Biochemist: The target is a MarR family transcriptional regulator from Stappia: MASNLLCSCHRIHRAGRLVTRLYERAIADSGSSLTPQQFAVLAALAEVEAMTASELTEVVGADRSTLTRALERLDASGLVAGVPGSDRRERRFSVTAAGRSEFEVAVAGWRRAEGAMRRAMGPEKVAQLWDLLEEAEVATTTYMQKKTR

The starting design is a 73-residue minibinder: NKDEEEIERYFNTIRELYKRLKKSKDKEERKKILKEMRKIFKEVSKKFPDNPEVRMRKFISKVLVALVERRNQ

Structure prediction before any mutation:
């Protein structure tokens, strides 16, 4: 049954789901089994030595339970590991050598998906899309901060 | 390749500044580190304006910086 409610939230979600499917296919075609959320987790961990699940939810934009499941699967696959001596309240994770290797394979697929977006929309519209998404994030964060003060 | 090596050098510098930012308790030192990070982000974006890896890594780095600054309030 088609939705009768159309708003900014719905439009962003629809576009996001369609774009996610493109990236899922491209990553799978590169030979990686990473889901888009697992890819995002590894991308964040590639930038710094270790992160907590809380920090990762902010980068990935996923809820805590979804992120926790992604981390558990990555841990079970040997792609991430808990950092020894981590605070008992907030376990920290780092990427393993195997995780870096898997991420490198997935990046090739991700790069092809980015290329497809750029060819379809053109580099100027891709840049505009990033700018508009950032503006939406800032406006939302500002509004939510005023509501919590 | 050469672009990849140059991009990695930019983000190595960002990582070192991020480590210093996380450890710093001095508000004026943090302001100076943040200013330098913004300069580097601008430089790498200008040199590689249509590079998706730069775009992705910059986004991640900015979110991490925002998390550190939020915790220091």
């Amino acid at each position: 049954m088609a939705s009768n409610l159309l708003c900014s939230c719905h439009r962003i979600h629809r576009a996001g789901r369609l774009v996610t499917r493109l990236y899922e296919r491209a990553i799978a075609d590169s030979g990686s089994s990473l889901t888009p959320q697992q890819f995002a987790v590894l991308a964040a961990l590639a930038e710094v030595e270790a992160m907590t699940a809380s920090e990762l939810t902010e980068v990935v934009g996923a809820d805590r339970s979804t992120l926790t499941r992604a981390l558990e699967r990555l841990d079970a696959s040997g792609l991430v590991a808990g950092v020894p001596g981590s605070d008992r309240r907030e376990r920290r994770f780092s990427v393993t050598a195997a995780g870096r290797s898997e991420f490198e394979v997935a990046v090739a697929g991700w790069r092809r998906a980015e290329g497809a977006m750029r060819r379809a929309m053109g580099p100027e519209k891709v840049a505009q899309l990033w700018d508009l998404l950032e503006e939406a994030e800032v406006a939302t964060t500002t509004y939510m901060q005023k509501k919590t003060r | 390749n050469k672009d990849e090596e140059e991009i990695e050098r930019y983000f190595n510098t960002i990582r070192e500044l991020y480590k210093r930012l996380k450890k710093s308790k001095d508000k004026e030192e943090r302001k100076k580190i943040l200013k330098e990070m913004r300069k580097i982000f601008k430089e790498v974006s200008k040199k590689f304006p249509d590079n998706p890896e730069v775009r992705m890594r910059k986004f991640i780095s900015k979110v991490l910086v925002a998390l550190v600054e939020r915790r220091n309030q």

What does the site look like?

Structural biologist: It is mostly helical. The target offers a nonpolar patch of Ala43, Ala44, Val48, Met51 and Val59, acidic Glu47, Glu55 and Glu58, and a region with Trp110, Arg111, Glu114, Arg118 and Trp130. The binder faces it with helix 3 and part of helix 1. All structures and outcomes here are computed from predicted complexes, not measured.

Biochemist: Mutations are in the binder, then, and their contact partners in the target. Is Pro52→Asn/Lys62→His predicted to be enhancing, neutral or detrimental?

Structural biologist: In helix 3, Pro52 rests against Trp110 and Glu114, while Lys62 has no steady partner. The prediction is strongly detrimental, with no reliable binding pose. Lost proline packing may contribute, but the mutations can't be separated.

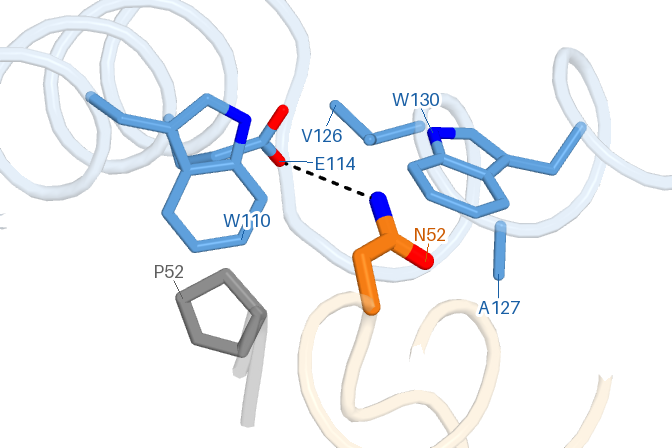
Pro52→Asn, with the old side chain gray, the new one orange and target residues, including Trp110 and Glu114, blue. The close-ups each come from a single predicted structure, whose polar contacts are dashed; the text counts only contacts that most of the models share.

Biochemist: How does Phe11→Met/Tyr18→Val/Arg70→Met change predicted affinity?

Structural biologist: In helix 1, Phe11 grazes Glu47 and Tyr18 covers Val48; in helix 3, Arg70 pairs with Glu58. Predicted affinity falls sharply, and the binder can't be placed confidently. A smaller residue at 18 and an uncharged one at 70 could weaken two separate contacts.

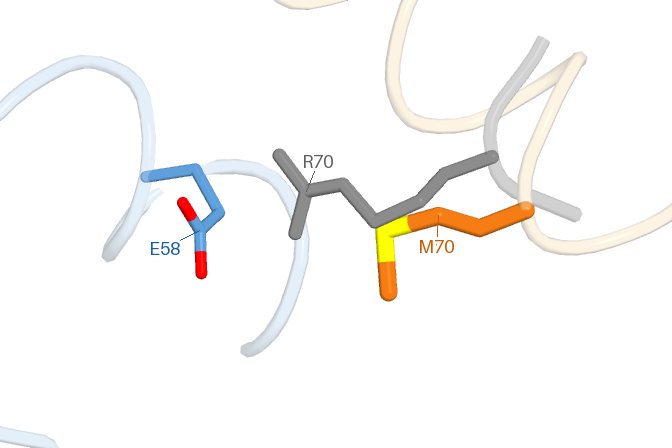
Arg70→Met near target Glu58, with the variant laid onto the earlier pose.

Biochemist: How does Arg15→Ala/Pro52→Ala/Leu67→Ile fare against the current lead?

Structural biologist: Arg15 forms a salt bridge with Glu47, Pro52 meets Trp110 and Glu114, and Leu67 lies against Glu55 and Glu58. It is predicted to fare about equally, so the starting design stays. Ala52 and Ile67 keep those contacts, while Ala15 hardly reaches Glu47, suggesting that bridge is dispensable here.

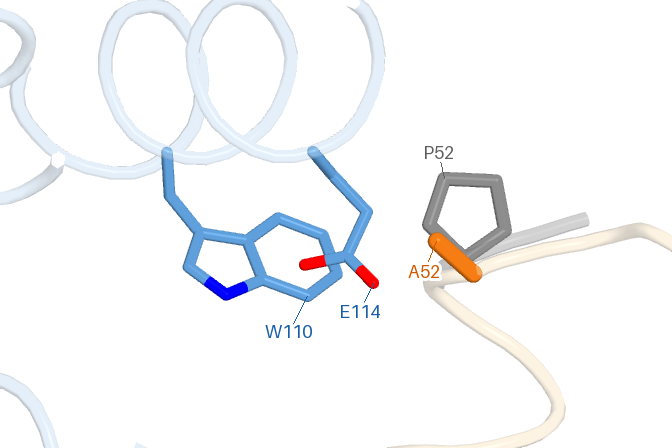
Pro52→Ala beside target Trp110 and Glu114.

Biochemist: Is Arg57→Asn/Leu64→Trp expected to bind more tightly or more loosely?

Structural biologist: Midway along helix 3, Arg57 pairs with Glu47, and Leu64 nestles against Val48 and Met51. Far more loosely, in the prediction, with no dependable pose. Losing the charge, crowding the nonpolar patch, or both could be responsible.

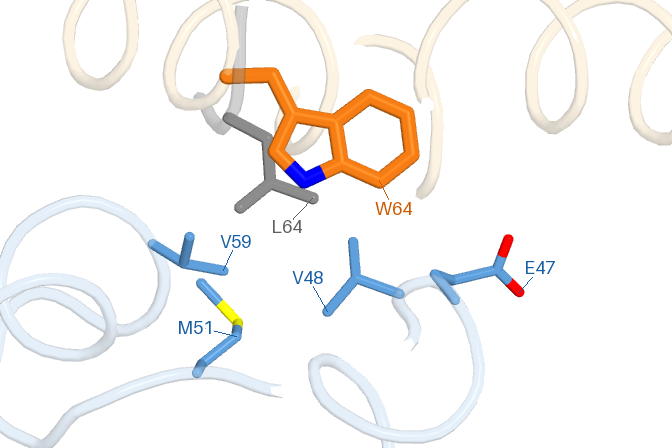
Leu64→Trp among target Val48, Met51 and Val59.

Biochemist: How would you classify Arg57→Phe/Leu64→Tyr/Leu67→Lys?

Structural biologist: It replaces those same two residues, plus Leu67 beside Glu55 and Glu58. It is predicted to be strongly detrimental, again without a settled pose. Lysine might suit those acids, but this variant also removes the charge at 57 and puts an aromatic ring at 64.

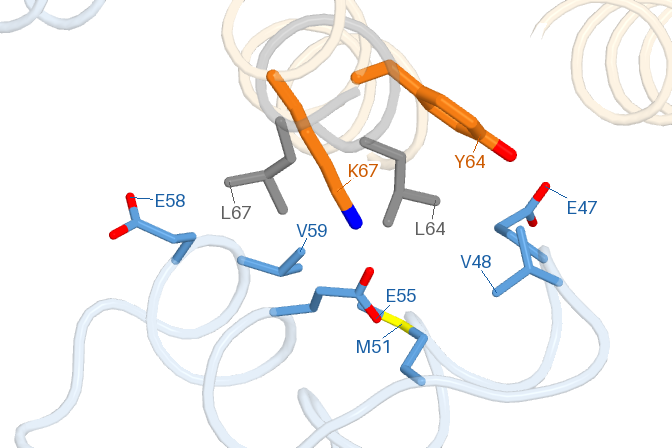
Leu67→Lys/Leu64→Tyr laid onto the earlier pose, near target Val48, Met51, Glu55 and Glu58.

Biochemist: What does Asp50→Tyr/Arg55→Val do to modelled affinity?

Structural biologist: Asp50, in the loop before helix 3, pairs with Arg118; Arg55 pairs with Glu114 and leans on Trp130. Predicted affinity falls. Tyr50 touches Glu124 and Ala127, and its backbone hydrogen-bonds to Arg118. Val55 retains Trp130, though binder Phe59 loses it. The new packing probably can't repay the lost salt bridges.

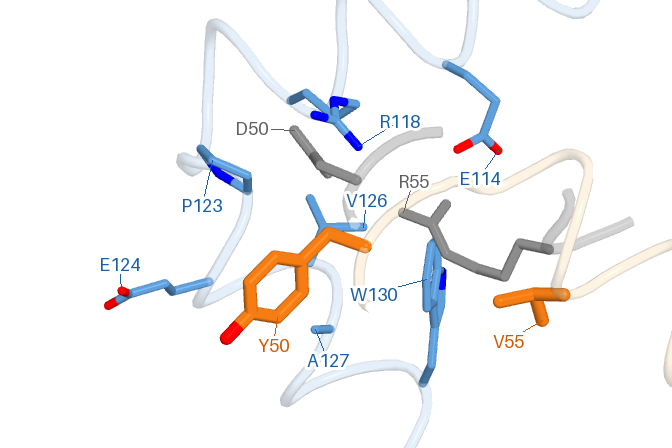
Asp50→Tyr/Arg55→Val near target Glu114, Arg118, Ala127 and Trp130.

Biochemist: How does Asp50→Asn/Pro52→Ala/Leu64→Ile compare?

Structural biologist: It alters the Arg118 bridge, the proline on Trp110 and the leucine on Val48 and Met51. It is predicted to fare worse. Ala52 and Ile64 keep their partners, binder Glu4 gains contact with Arg111, and Asn50 meets Ala127 instead of Arg118. The missing bridge is a plausible cause, though isoleucine's shape could matter too.

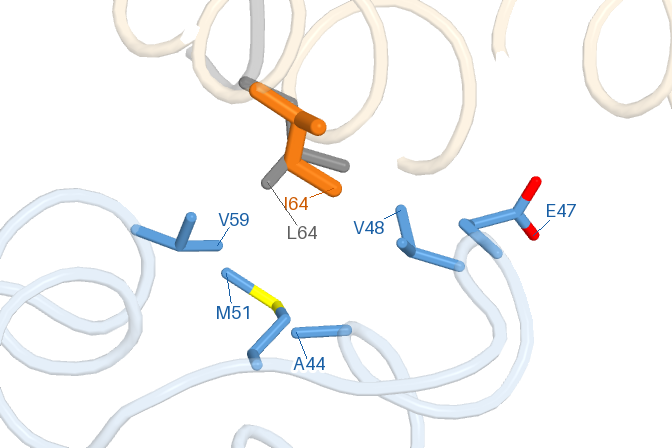
Leu64→Ile among target Val48, Met51 and Val59.

Biochemist: Is Glu36→Gln/Glu53→Met predicted to bind more tightly or more loosely?

Structural biologist: Glu36, in helix 2, has no lasting target contact; Glu53, in helix 3, pairs with Arg111. More tightly, by prediction, and this becomes the current lead. Gln36 remains uninvolved, while Met53 settles against Val107. Nonpolar packing may be worth more here than a salt bridge competing with water, although neither mutation is tested alone.

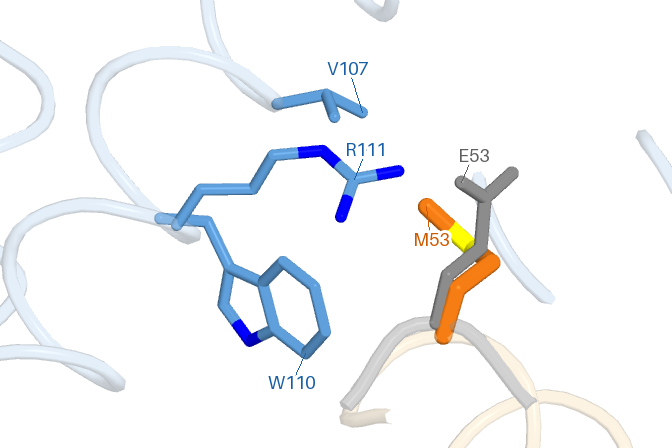
Glu53→Met near target Val107, Trp110 and Arg111.

Biochemist: Is Glu4→Asp/Ile14→Val/Ser61→Phe enhancing, neutral or detrimental?

Structural biologist: In helix 1, Glu4 brushes Arg111 and Ile14 has no steady partner; in helix 3, Ser61 just reaches Glu47. It is predicted to be enhancing, and all three carry forward. Asp4 forms a salt bridge with Arg111, Phe61 lies against Glu47, and Val14 stays off the interface. Either the bridge or the ring's added surface could explain it.

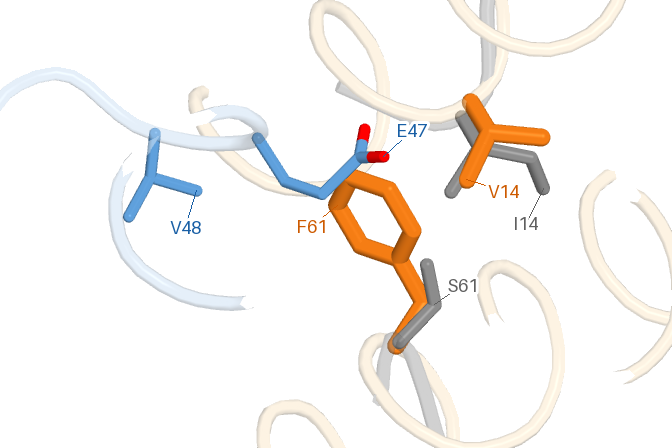
Ser61→Phe/Ile14→Val with target Glu47 and Val48.

Biochemist: How does Phe59→His/Leu67→Ile change computed affinity?

Structural biologist: Phe59 touches Trp130, and Leu67 touches Glu55 and Glu58. Predicted affinity rises, making this the current lead. Ile67 keeps the same partners, while His59 hydrogen-bonds to the backbone of target Val59, and binder Met56 loses Phe39. The new bond, which phenylalanine's ring can't form, is a likely contributor.

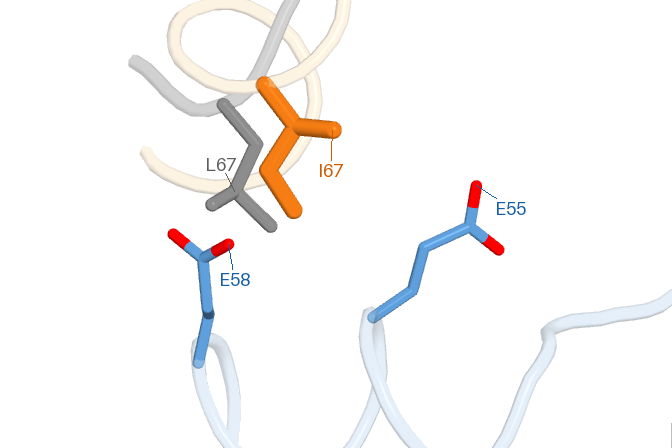
Leu67→Ile beside target Glu55 and Glu58.

Biochemist: How does Arg57→Tyr/Ile60→Glu fare?

Structural biologist: Arg57 pairs with Glu47, and Ile60 sits among Ala43, Ala44, Glu47 and Val59. Far worse, in the prediction, with no trustworthy pose. Glutamate would bury a charge in a largely nonpolar pocket, beside an acid that has just lost a positive partner.

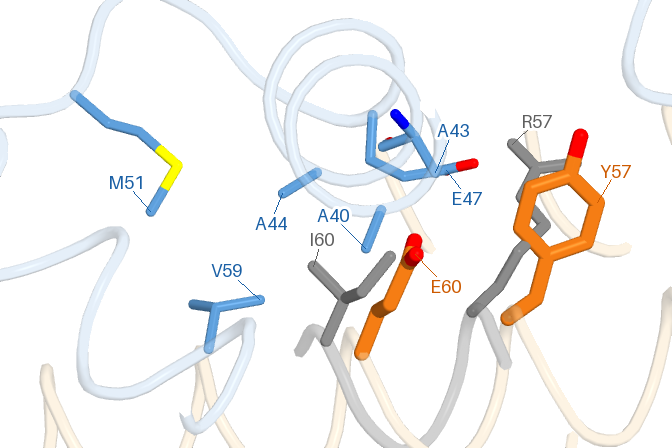
Ile60→Glu/Arg57→Tyr near target Ala43, Ala44, Glu47 and Val59.

Biochemist: Is Met53→Glu/Phe61→Lys expected to tighten or loosen binding?

Structural biologist: In the current lead, Met53 rests on Trp110, and Phe61 covers Glu47 and Val48. Predicted binding is much looser. Glu53 regains Arg111, and Lys61 bonds to both the side chain and backbone of Glu47 but leaves Val48. Binder Arg15 loses its Glu47 bridge and His59 its hydrogen bond, so the new charge pairs seem to displace existing interactions.

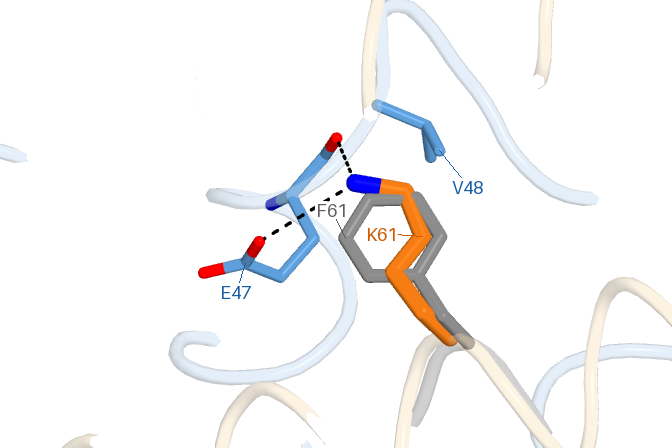
Phe61→Lys beside target Glu47 and Val48.

Biochemist: How would you classify Pro52→Ser/Phe61→Arg?

Structural biologist: It replaces the proline on Trp110 and Glu114, and the same ring. The predicted effect is detrimental. Ser52 adds hydrogen bonds to Glu114 and Arg118, and Arg61 pairs with Glu47, but its Val48 contact goes, as do the binder's Arg15 bridge and His59 bond. Arg61 may simply compete with Arg15.

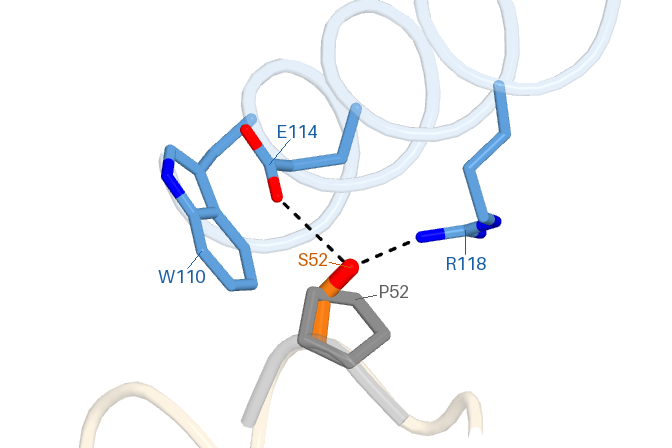
Pro52→Ser near target Trp110, Glu114 and Arg118.

Biochemist: What happens to predicted affinity with Phe61→Arg/Leu64→Trp/Arg70→Tyr?

Structural biologist: Phe61 covers Glu47 and Val48, Leu64 meets Val48, Met51 and Val59, and Arg70 pairs with Glu58. Computed affinity drops steeply. Arg61 takes over Arg15's bridge, Trp64 trades Val59 for Glu55, Tyr70 finds no stable partner, and binder Tyr18 loses Val48. Disturbed nonpolar packing probably compounds the lost Glu58 bridge.

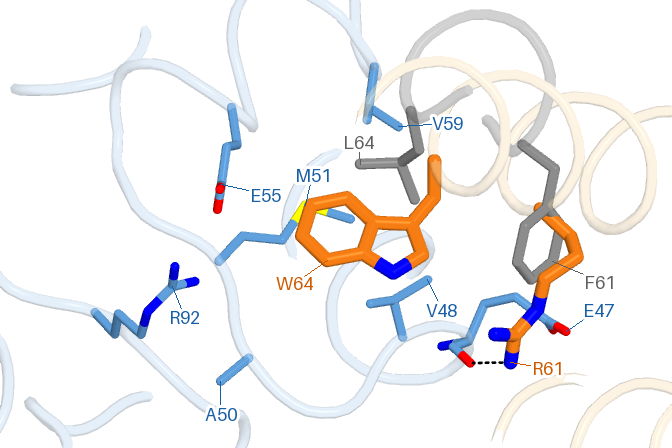
Leu64→Trp/Phe61→Arg near target Glu47, Val48, Met51 and Glu55.

Biochemist: How does Pro52→Tyr/Val63→Tyr/Ile67→His compare with the current lead?

Structural biologist: Pro52 touches Trp110 and Glu114, Val63 touches Glu58 and Val59, and Ile67 touches Glu55 and Glu58. It is predicted to fare far worse. Tyr52 adds Arg111 and Arg118, Tyr63 hydrogen-bonds to Glu137, and His67 adds Ser54. New salt bridges appear elsewhere, while the binder's His59 bond and Arg71 bridge to Glu55 disappear. The contacts don't readily explain so large a drop; bulkier residues may unseat the helix.

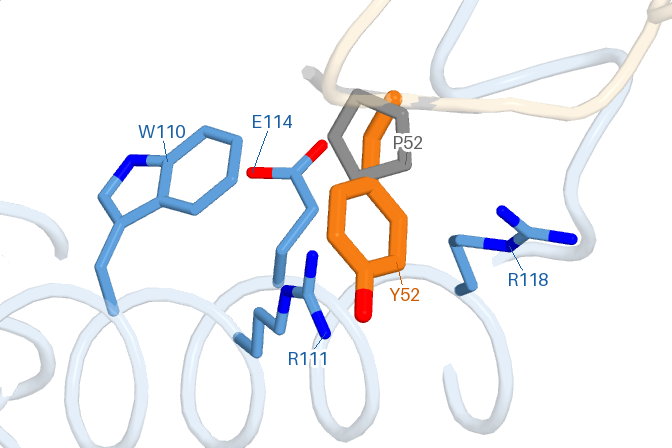
Pro52→Tyr among target Trp110, Arg111, Glu114 and Arg118.

Biochemist: Is Phe61→Arg/Arg70→Lys expected to bind more tightly or more loosely?

Structural biologist: It replaces the ring on Glu47 and Val48, and the arginine paired with Glu58. More loosely, by prediction. Arg61 again pairs with Glu47 as the Arg15 bridge and His59 bond vanish, though binder Arg55 gains Asp131. Lys70 loses Glu58 despite keeping the charge, perhaps for want of reach.

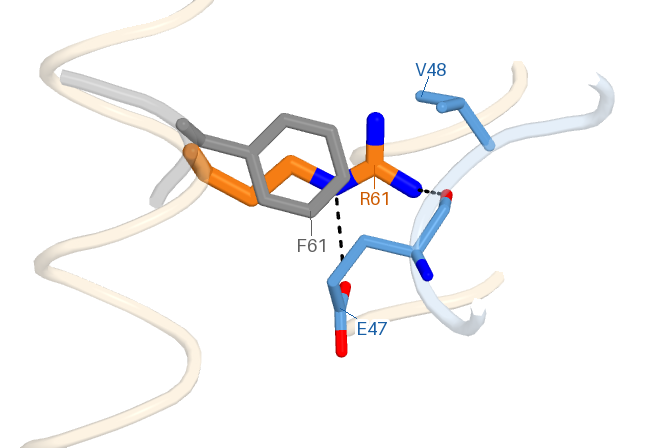
Phe61→Arg beside target Glu47 and Val48.

Biochemist: Is Asp50→Gln/Met56→Leu/Ile60→Tyr enhancing, neutral or detrimental?

Structural biologist: Asp50 now rests against Arg118, Met56 spans Ala43 and Trp110, and Ile60 fills the pocket by Ala43 and Ala44. Strongly detrimental is the prediction. Gln50 contacts Arg118 and Pro123, Leu56 loses Ala43, and Tyr60 leaves Glu47 and hydrogen-bonds to the backbone of Ala40. The binder's His59 bond goes too. Tyrosine may be too large for this pocket, though its effect isn't isolated.

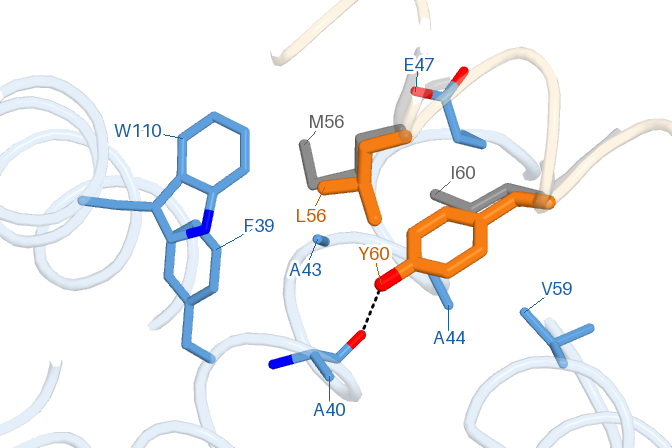
Ile60→Tyr/Met56→Leu near target Ala40, Ala43, Ala44 and Trp110.

Biochemist: Which design comes out best overall?

Structural biologist: The one carrying Glu4→Asp/Ile14→Val/Glu36→Gln/Glu53→Met/Phe59→His/Ser61→Phe/Leu67→Ile. It is predicted to be far better than the start, with a confidently modelled interface: NKDDEEIERYFNTVRELYKRLKKSKDKEERKKILKQMRKIFKEVSKKFPDNPMVRMRKHIFKVLVAIVERRNQ

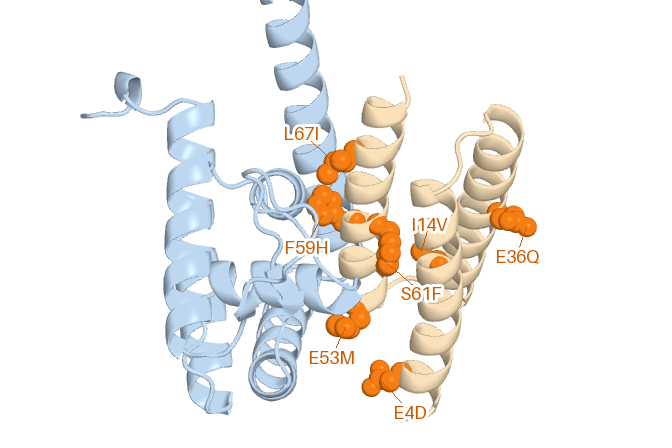
The final complex, with the target pale blue, the binder pale orange and side chains that differ from the start as orange spheres.

Biochemist: So what does this target want from a binder?

Structural biologist: The predictions favor a helix 3 with a snug nonpolar face: Met56, Ile60, Val63 and Leu64 along the target's nonpolar patch, Phe61 over Glu47 and Val48, and Met53 and a small residue at 52 by Trp110. Isoleucine or leucine suits 67. Around that face they favor matched polar partners: Arg57 for Glu47, Arg70 for Glu58, Arg71 for Glu55, Asp4 for Arg111 and His59 for the backbone of target Val59, with binder Asp50 and Arg55 retained.

They disfavor variants with large aromatics at 52, 60, 63 or 64, an acid at 60, a positive charge at 61, or no arginine at 57 or 70. Because the mutations come in groups, these preferences are inferences, but extra contacts often seem to count for less than preserving the fit of that nonpolar face.